Student: One aspartate in this site pairs with lysines from both CDR2 and CDR3 of a nanobody. It belongs to the target, a YbjN domain-containing protein: MSRSTSSEAIERGWDEPWYRIRSEGFEASFLPSDGEDLDEVCNVDVFVTMEDGSRWTATVFTVTEVERLMKLWAGTDEALGGRYFWVSDGLIVRDPGIDNMTAVITGLIENGEFSEVFQRVTNH

The nanobody starts as: QLQLVESGGGLVQAGGSMRLSCAASGTIANLLVGWHRQAPGKQRELVAKIYGPVTDYDDSVKGRFTISRDNTKNTVYLQMNSLKVEDTAVYYCAALDKSLGEDFYWGQGTQVTVSS

A model of the two together, with the target as the first chain:
Amino acid sequence: MSRSTSSEAIERGWDEPWYRIRSEGFEASFLPSDGEDLDEVCNVDVFVTMEDGSRWTATVFTVTEVERLMKLWAGTDEALGGRYFWVSDGLIVRDPGIDNMTAVITGLIENGEFSEVFQRVTNH
Amino acid sequence: QLQLVESGGGLVQAGGSMRLSCAASGTIANLLVGWHRQAPGKQRELVAKIYGPVTDYDDSVKGRFTISRDNTKNTVYLQMNSLKVEDTAVYYCAALDKSLGEDFYWGQGTQVTVSS
């Protein structure tokens, strides 16, 4: 028998197109590209539903993915040809994978930083 | 209510190219817009998305498909090059206002058929 170590995930699974992870105190819903290895996800939209029913959103990138996007934009007019990177709900993590991203969410909640990073969904 | 209308689908030979368009009834500048596809007997899959300047693609289409937008025309495009038989599917445009939640607005779909 194996244990989930994604900060004590209770259950997880597909609710297409979402991959949902329920952890102690929240549920994260990720929107990965289909067929993508969940351990290698590096650019993903996520919603988080807290126990109080509040809902929050971010776009999560790895450092490597940010660099790739900025280089891609060097051939276009996006962000002055990639001279800057800005997304209003952006969160940058070091390592890929939805388990790592879920652990980051847990850490942000435990440190009291979550609401500084994630944006509140306004439709209640 | 936002409405999305896809166009540009049809029959194409393997190795060929096709451009899909998704015309929106309102502004798309602040929306996450994606192209999803569904082959017979398979689940719908997200193959490309655009949110502001950020794009992402399913691995099976990287280097072959390009998603783009024209905010002045409220239109998102999918340029599909080097088409393969495996790309045969109904392609759906979908839009998501992340400030409002997880619910997508869907188009009705356009058929893409790639013959060998």

How are swaps in it judged?

Tutor: Structures and outcomes alike are computed rather than measured, so each change in binding reflects how a model rates that variant's interface. Each step is compared with the best so far, the working design. Numbering is sequential along each chain, not by an antibody scheme.

Student: In the binder's CDR3, Leu96 rests on target Trp18, and Ser99 hydrogen-bonds through its backbone to target Thr122. Does L96Y/S99K leave predicted binding better or worse?

Tutor: Worse. Tyr96 adds target Leu31 and Phe47, and Lys99 keeps the backbone bonds, but binder Lys98 stops packing against target Asp45 and Phe47. The larger ring may crowd that lysine, though neither swap is isolated.

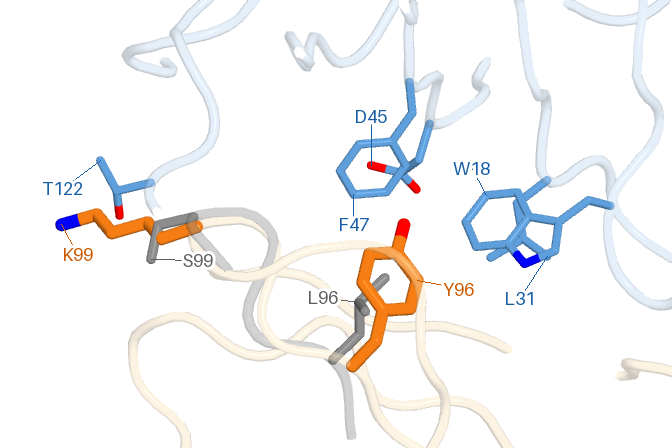
L96Y/S99K, with old side chains gray, new ones orange, and target Trp18, Leu31, Asp45, Phe47 and Thr122 blue. Throughout, dashed lines are the polar contacts of just the one model drawn; the text follows the consensus of the predictions, so the two can differ.

Student: Binder Leu32, in CDR1, touches target Leu31 and Asp45. Binder Lys98 salt-bridges to target Asp45 and Asp89, hydrogen-bonds to Thr59 and lies against Phe47 and Thr57. With L32Y/K98S, is modelled binding up, down or flat?

Tutor: Far down, and the nanobody can no longer be placed reliably. Removing a positive charge from between aspartates is a plausible cause, but the tyrosine may contribute.

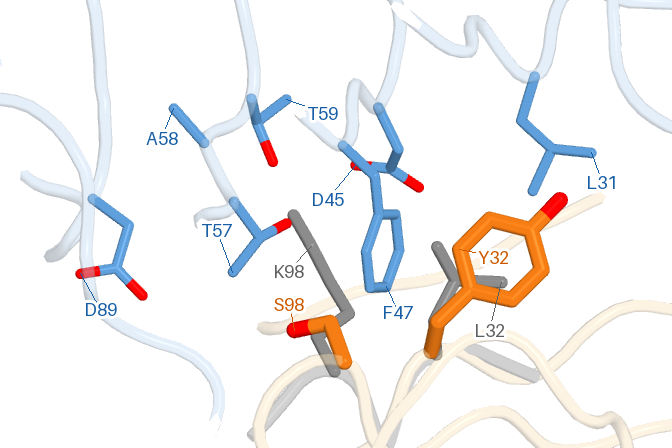
L32Y/K98S beside target Leu31, Asp45, Phe47, Thr59 and Asp89.

Student: Binder Tyr57, in CDR2, grazes target Ser33, and Leu100, in CDR3, leans on target Asn123. Is Y57N/L100Q predicted to bind worse than the working design?

Tutor: No, they're comparable, so the swaps aren't kept. Asn57 has no lasting contact, and Gln100 only brushes the target's tail. Both positions seem peripheral.

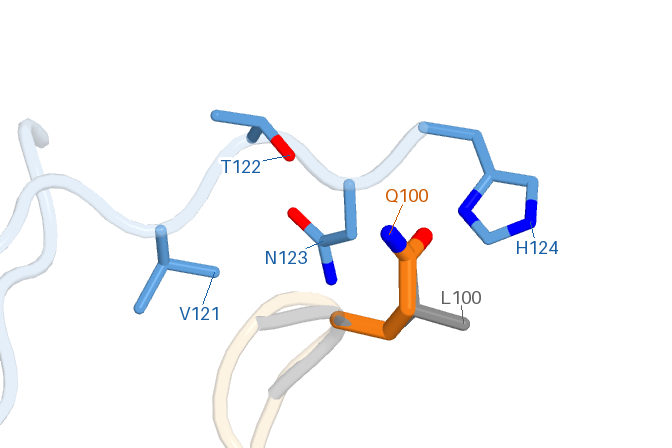
L100Q beside target Val121, Thr122, Asn123 and His124.

Student: Pro53, in CDR2, sits against target Trp73 and Glu78, its backbone hydrogen-bonded to the tryptophan. Which way does expected affinity move with P53A?

Tutor: Sharply downward, with no dependable arrangement of the complex. Alanine offers less surface and a freer backbone than proline, so packing or loop shape may suffer.

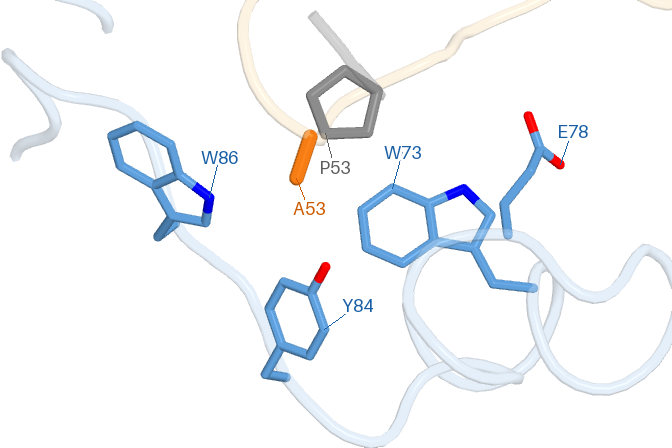
P53A beside target Trp73, Glu78, Tyr84 and Trp86.

Student: Asp58, in CDR2, skims the target loop from Ser33 to Glu36, while Gly101, in CDR3, just reaches target Phe47, Arg55 and Val121. Is computed binding better or worse with D58E/G101Q?

Tutor: Neither; it looks about equal. Glu58 sits near the like charge of target Asp34, and Gln101 makes little contact. Binder Arg69 loses its salt bridge to target Glu78, apparently at little cost.

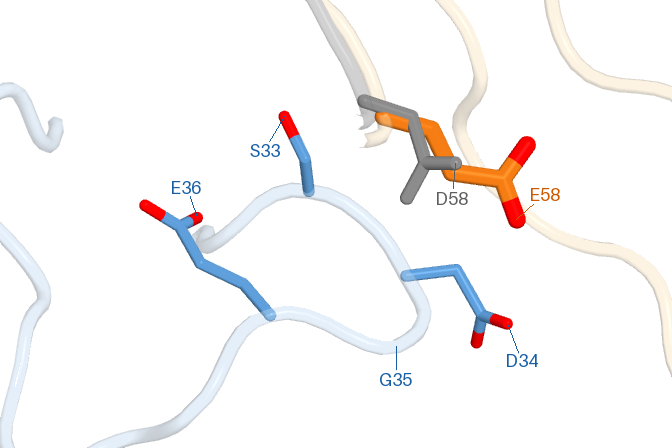
D58E beside target Ser33, Asp34, Gly35 and Glu36.

Student: Glu102, in CDR3, lies against target Trp18 and Phe47 and salt-bridges to Arg20. Does E102Y send predicted binding up, down or nowhere?

Tutor: Down. Tyr102 keeps the aromatic neighbours and adds target Arg55, but the salt bridge goes, and binder Asp56 and Lys98 lose some packing. A ring seems a poor trade for the charge pair.

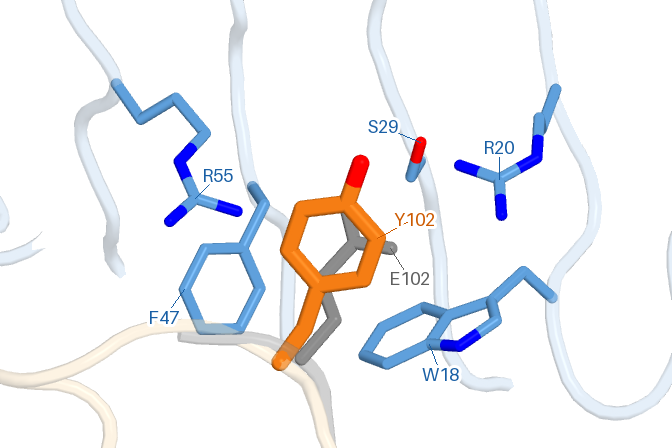
E102Y beside target Trp18, Arg20, Phe47 and Arg55.

Student: Phe104, also in CDR3, rests on target Leu31. Is F104D expected to bind worse?

Tutor: Yes, far worse, and the model settles on no trustworthy placement. A carboxylate is probably costly to strip of water beside a leucine, which offers it no polar partner.

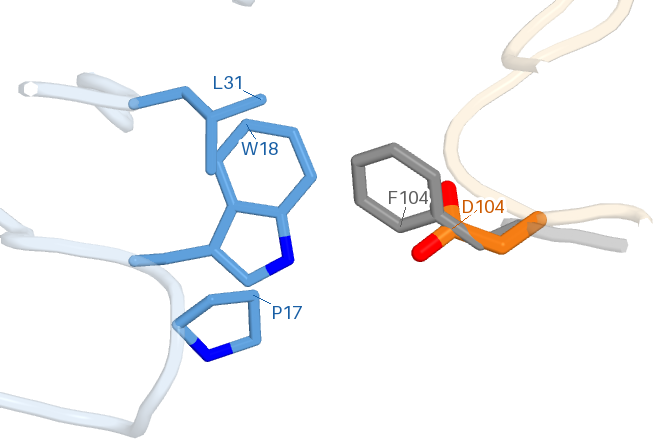
F104D beside target Pro17, Trp18 and Leu31.

Student: Binder Asp58 skims the target's Ser33 loop, and binder Lys98 bridges target Asp45 and Asp89. Where does modelled affinity go with D58R/K98N?

Tutor: Downward. Arg58 hardly meets the loop, Asn98 retains only target Phe47, and binder Arg69 loses its salt bridge. The missing lysine charge is the likeliest cause, though this pair can't establish that.

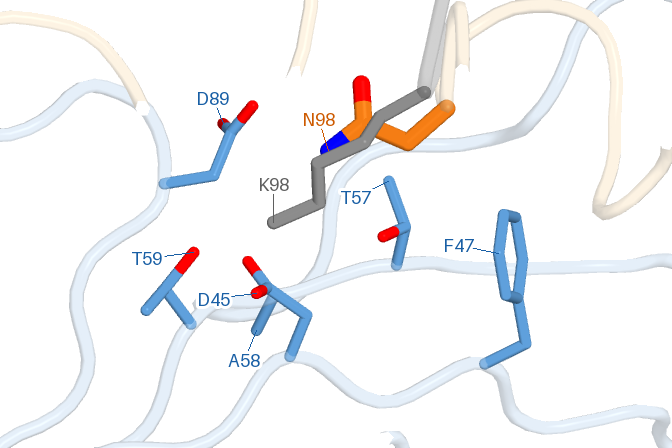
K98N beside target Asp45, Phe47, Thr59 and Asp89.

Student: In CDR2, Tyr51 lightly touches target Asp45, Thr59 and Val87 through Asp89. Binder Asp56 hydrogen-bonds to target Ser33 and meets Asn43, close to the negative Glu36 and Glu65. Does Y51P/D56T make predicted binding better or worse?

Tutor: Much worse, leaving no reliable contacts to read. Proline restricts the backbone and removes its amide hydrogen, which could distort CDR2, but the threonine's share is unknown.

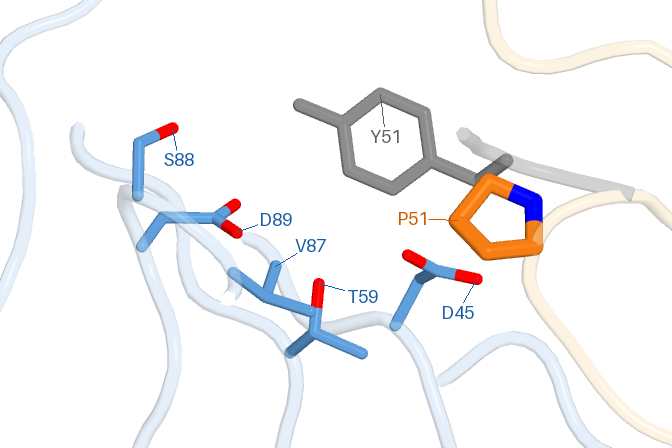
Y51P laid onto the earlier design's pose, beside target Asp45, Thr59, Val87 and Asp89.

Student: D56S/F104Y changes the binder's aspartate by target Ser33 and its phenylalanine on target Leu31. Is computed binding up, down or flat?

Tutor: Down. Tyr104 touches target Pro17 as well as Leu31, but Ser56 only grazes target Ser33 and Asn43. Serine may be too short to keep the hydrogen bond, or the tyrosine's hydroxyl may be unwelcome.

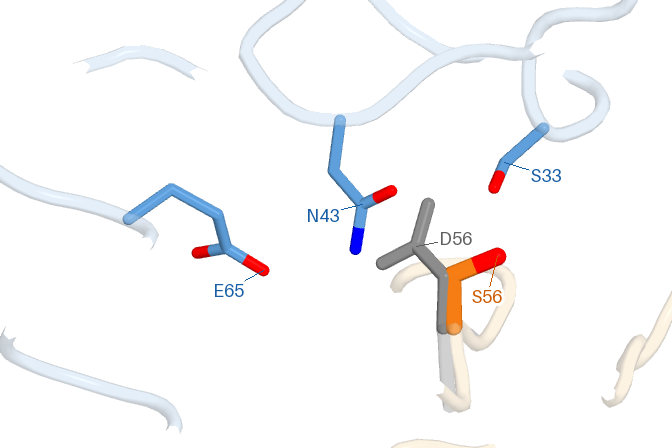
D56S beside target Ser33, Asn43 and Glu65.

Student: Back to binder Pro53, against target Trp73 and Glu78. Is P53W predicted to bind worse?

Tutor: No, about the same, so the starting sequence remains the working design. Trp53 keeps those neighbours and adds target Ala79 and Tyr84, while the backbone hydrogen bond and binder Arg69's salt bridge go. Given the alanine result, extra surface may compensate for losing proline.

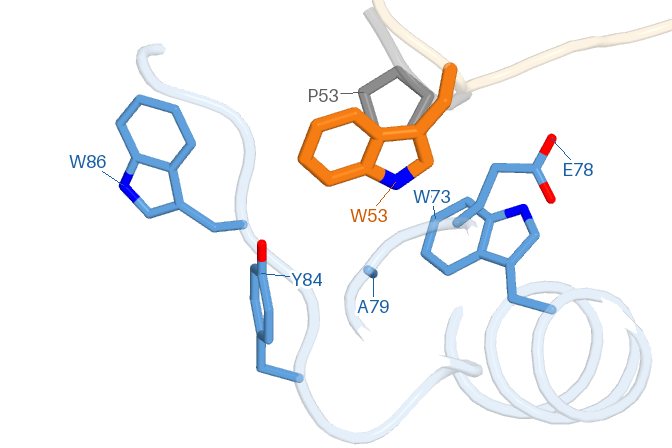
P53W beside target Trp73, Glu78, Ala79 and Tyr84.

Student: Binder Tyr51 sits loosely by target Asp45 and Asp89, and the backbone of Thr55, in CDR2, bonds to target Asn43. Which way does expected affinity move with Y51N/T55W?

Tutor: Downward. Asn51 just reaches target Asp45, while Trp55 loses the backbone bond and merely brushes target Asn43, Arg68, Leu69 and Leu72. Binder Asp56 also slips off Asn43, so the bulky ring may displace the loop, though either swap could be responsible.

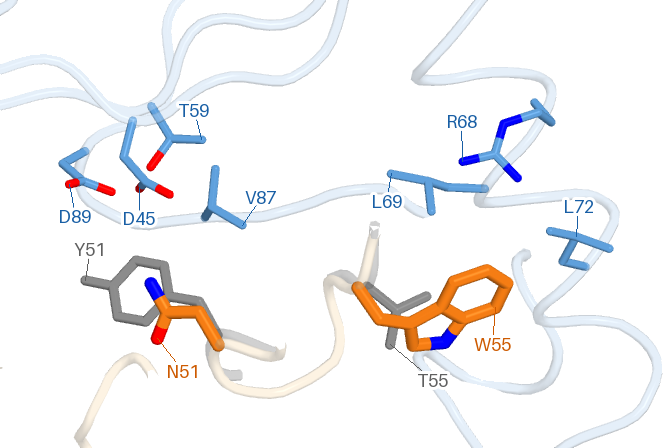
Y51N/T55W beside target Asp45, Arg68, Leu69, Leu72 and Asp89.

Student: Val54, in CDR2, nestles among target Phe61, Leu69, Trp73 and Phe85, and binder Asp56 bonds to target Ser33 near Glu36 and Glu65. Is modelled binding better or worse with V54I/D56Q?

Tutor: Better, and this becomes the working design. Ile54 meets the same hydrophobic residues, Gln56 hydrogen-bonds to target Glu36 while keeping Asn43, and binder Asp58 gains a bond to target Asp34's backbone. A fuller pocket and relief of charge repulsion could both help.

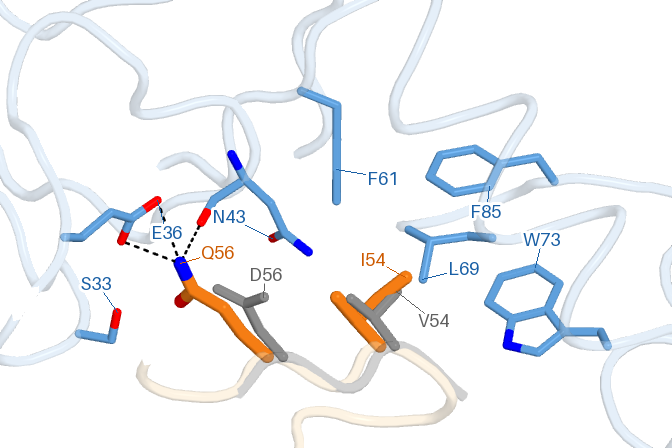
V54I/D56Q beside target Glu36, Asn43, Phe61, Leu69, Trp73 and Phe85.

Student: Binder Asp58 now touches target Ser33 and bonds to the backbone of Asp34 and Gly35. Binder Phe104 covers target Pro17, Trp18 and Leu31. With D58Q/F104M, is predicted binding up, down or flat?

Tutor: Up, and both swaps are carried forward. Gln58 only skims target Ser33 and Asp34, and Met104 keeps Pro17 and Leu31, so the contacts don't explain the gain. Shedding negative charge beside an acidic loop is one possibility.

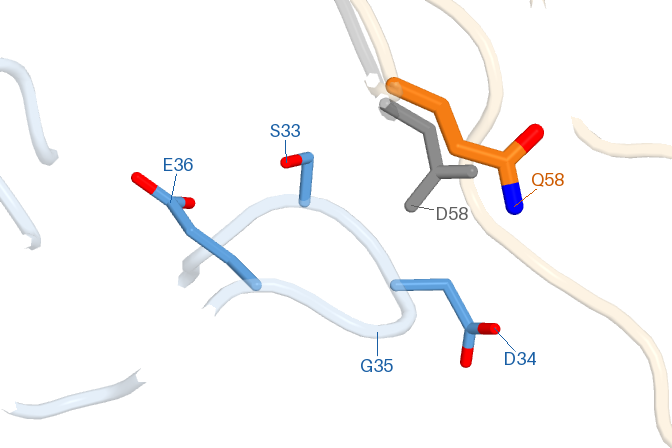
D58Q beside target Ser33, Asp34, Gly35 and Glu36.

Student: Binder Ser99 holds target Thr122 through its backbone. Is S99A expected to bind worse than the working design?

Tutor: No, they're comparable, and serine stays. Ala99 makes the same backbone bonds, suggesting the hydroxyl is dispensable. New packing of binder Leu46 on target Ser33, and binder Met104 on target Trp18, brings no evident benefit.

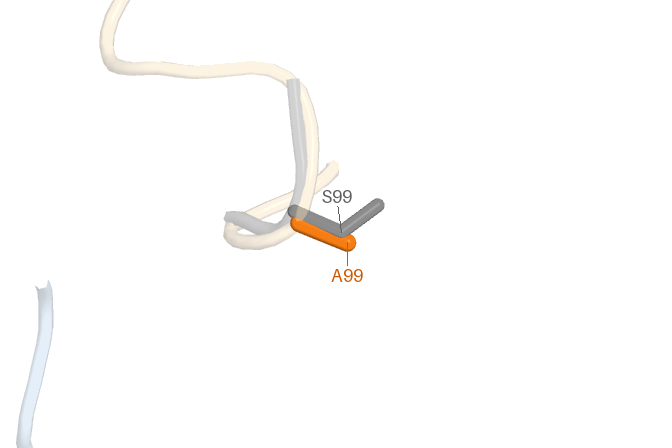
S99A, with no target residue close enough to be drawn.

Student: Binder Tyr57 still only grazes target Ser33. Where does computed affinity move with Y57L?

Tutor: Nowhere; it stays put, and so does the working design. Leu57 makes the same faint contact, so this side chain probably contributes little.

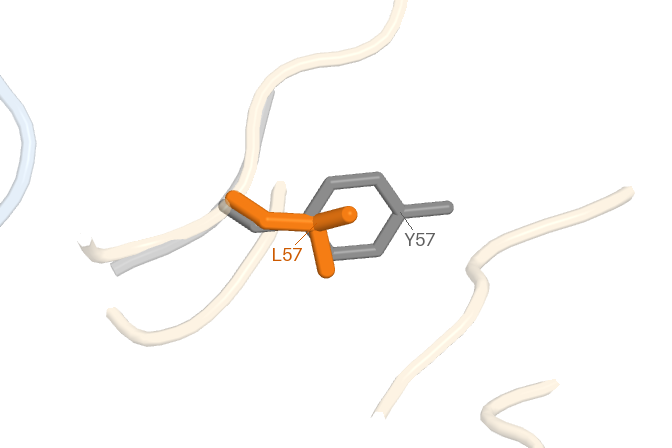
Y57L, with no target residue near enough to show.

Student: Binder Tyr51 now rests against target Val87. Does Y51R leave predicted binding better or worse?

Tutor: Better, and it joins the working design. Arg51 salt-bridges to target Asp89 and hydrogen-bonds to Thr59. Binder Leu46 gains target Ser33, while binder Leu32 loses target Leu31. A long, positive side chain appears to suit this acidic patch better than a neutral ring.

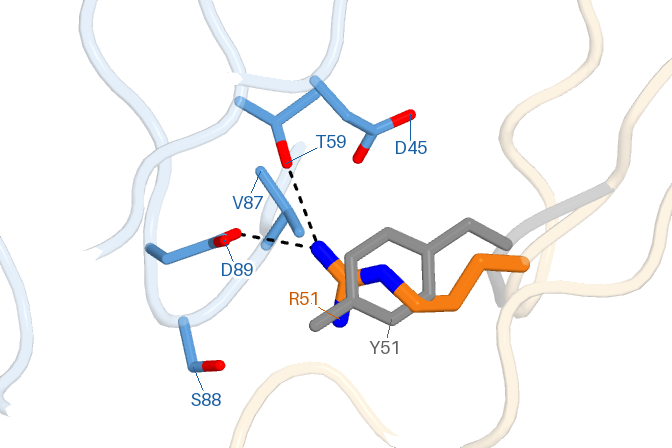
Y51R beside target Asp45, Thr59, Val87 and Asp89.

Student: Binder Lys98 still pairs with target Asp45 and Asp89, lies along Phe47 and Thr57, and bonds to Thr59 and Ala58's backbone. With K98N alone, is modelled binding up, down or flat?

Tutor: Far down, so lysine stays. Asn98 touches target Phe47 and hydrogen-bonds to Thr57 and Asp89, but the salt bridges vanish. Binder Leu32 also loses target Asp45, and binder Leu46 loses target Leu31 and Asp34. A short, neutral amide apparently can't replace lysine's reach and charge.

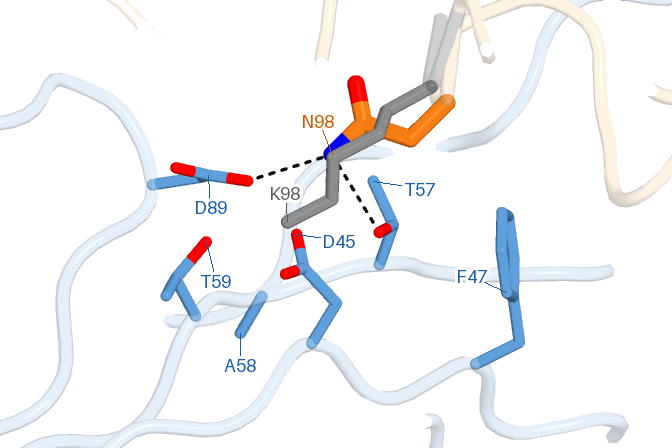
K98N beside target Asp45, Phe47, Thr57, Ala58, Thr59 and Asp89.

Student: Which design comes out best overall?

Tutor: The one carrying Y51R/V54I/D56Q/D58Q/F104M, predicted to bind far better than the start, with a confidently modelled interface: QLQLVESGGGLVQAGGSMRLSCAASGTIANLLVGWHRQAPGKQRELVAKIRGPITQYQDSVKGRFTISRDNTKNTVYLQMNSLKVEDTAVYYCAALDKSLGEDMYWGQGTQVTVSS

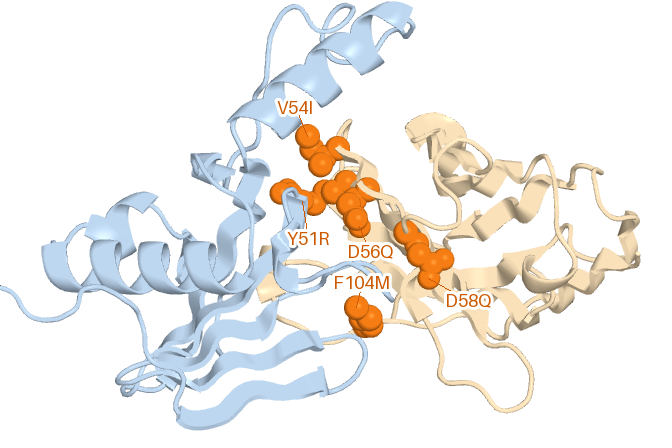
The final complex, with the target pale blue, the binder pale orange, and side chains that differ from the start as orange spheres.

Student: So what does this target want from a binder?

Tutor: The predictions favor long, positive side chains facing target Asp45 and Asp89. Binder Lys98 and Arg51 each have the support of a single swap, while Lys49 pairs with Asp45 but is untested. They also favor a branched hydrophobic residue at binder position 54, among target Phe61, Leu69, Trp73 and Phe85, with proline or tryptophan at 53.

Along the target's acidic Ser33 to Glu36 loop, neutral glutamines do well at binder positions 56 and 58, as does methionine at 104 against target Pro17 and Leu31. That evidence, like the case for Ile54, comes from paired swaps. Binder Glu102 is best kept opposite target Arg20, whereas binder positions 57, 100 and 101 look tolerant, and 99 seems to work through its backbone.

In the binder, the predictions argue against a short, neutral residue at 98, alanine at 53, aspartate at 104 and, less certainly, proline at 51. Extra aromatic bulk is no shortcut either: the variants that introduce it at 32, 55, 96 or 102 are all predicted to bind worse.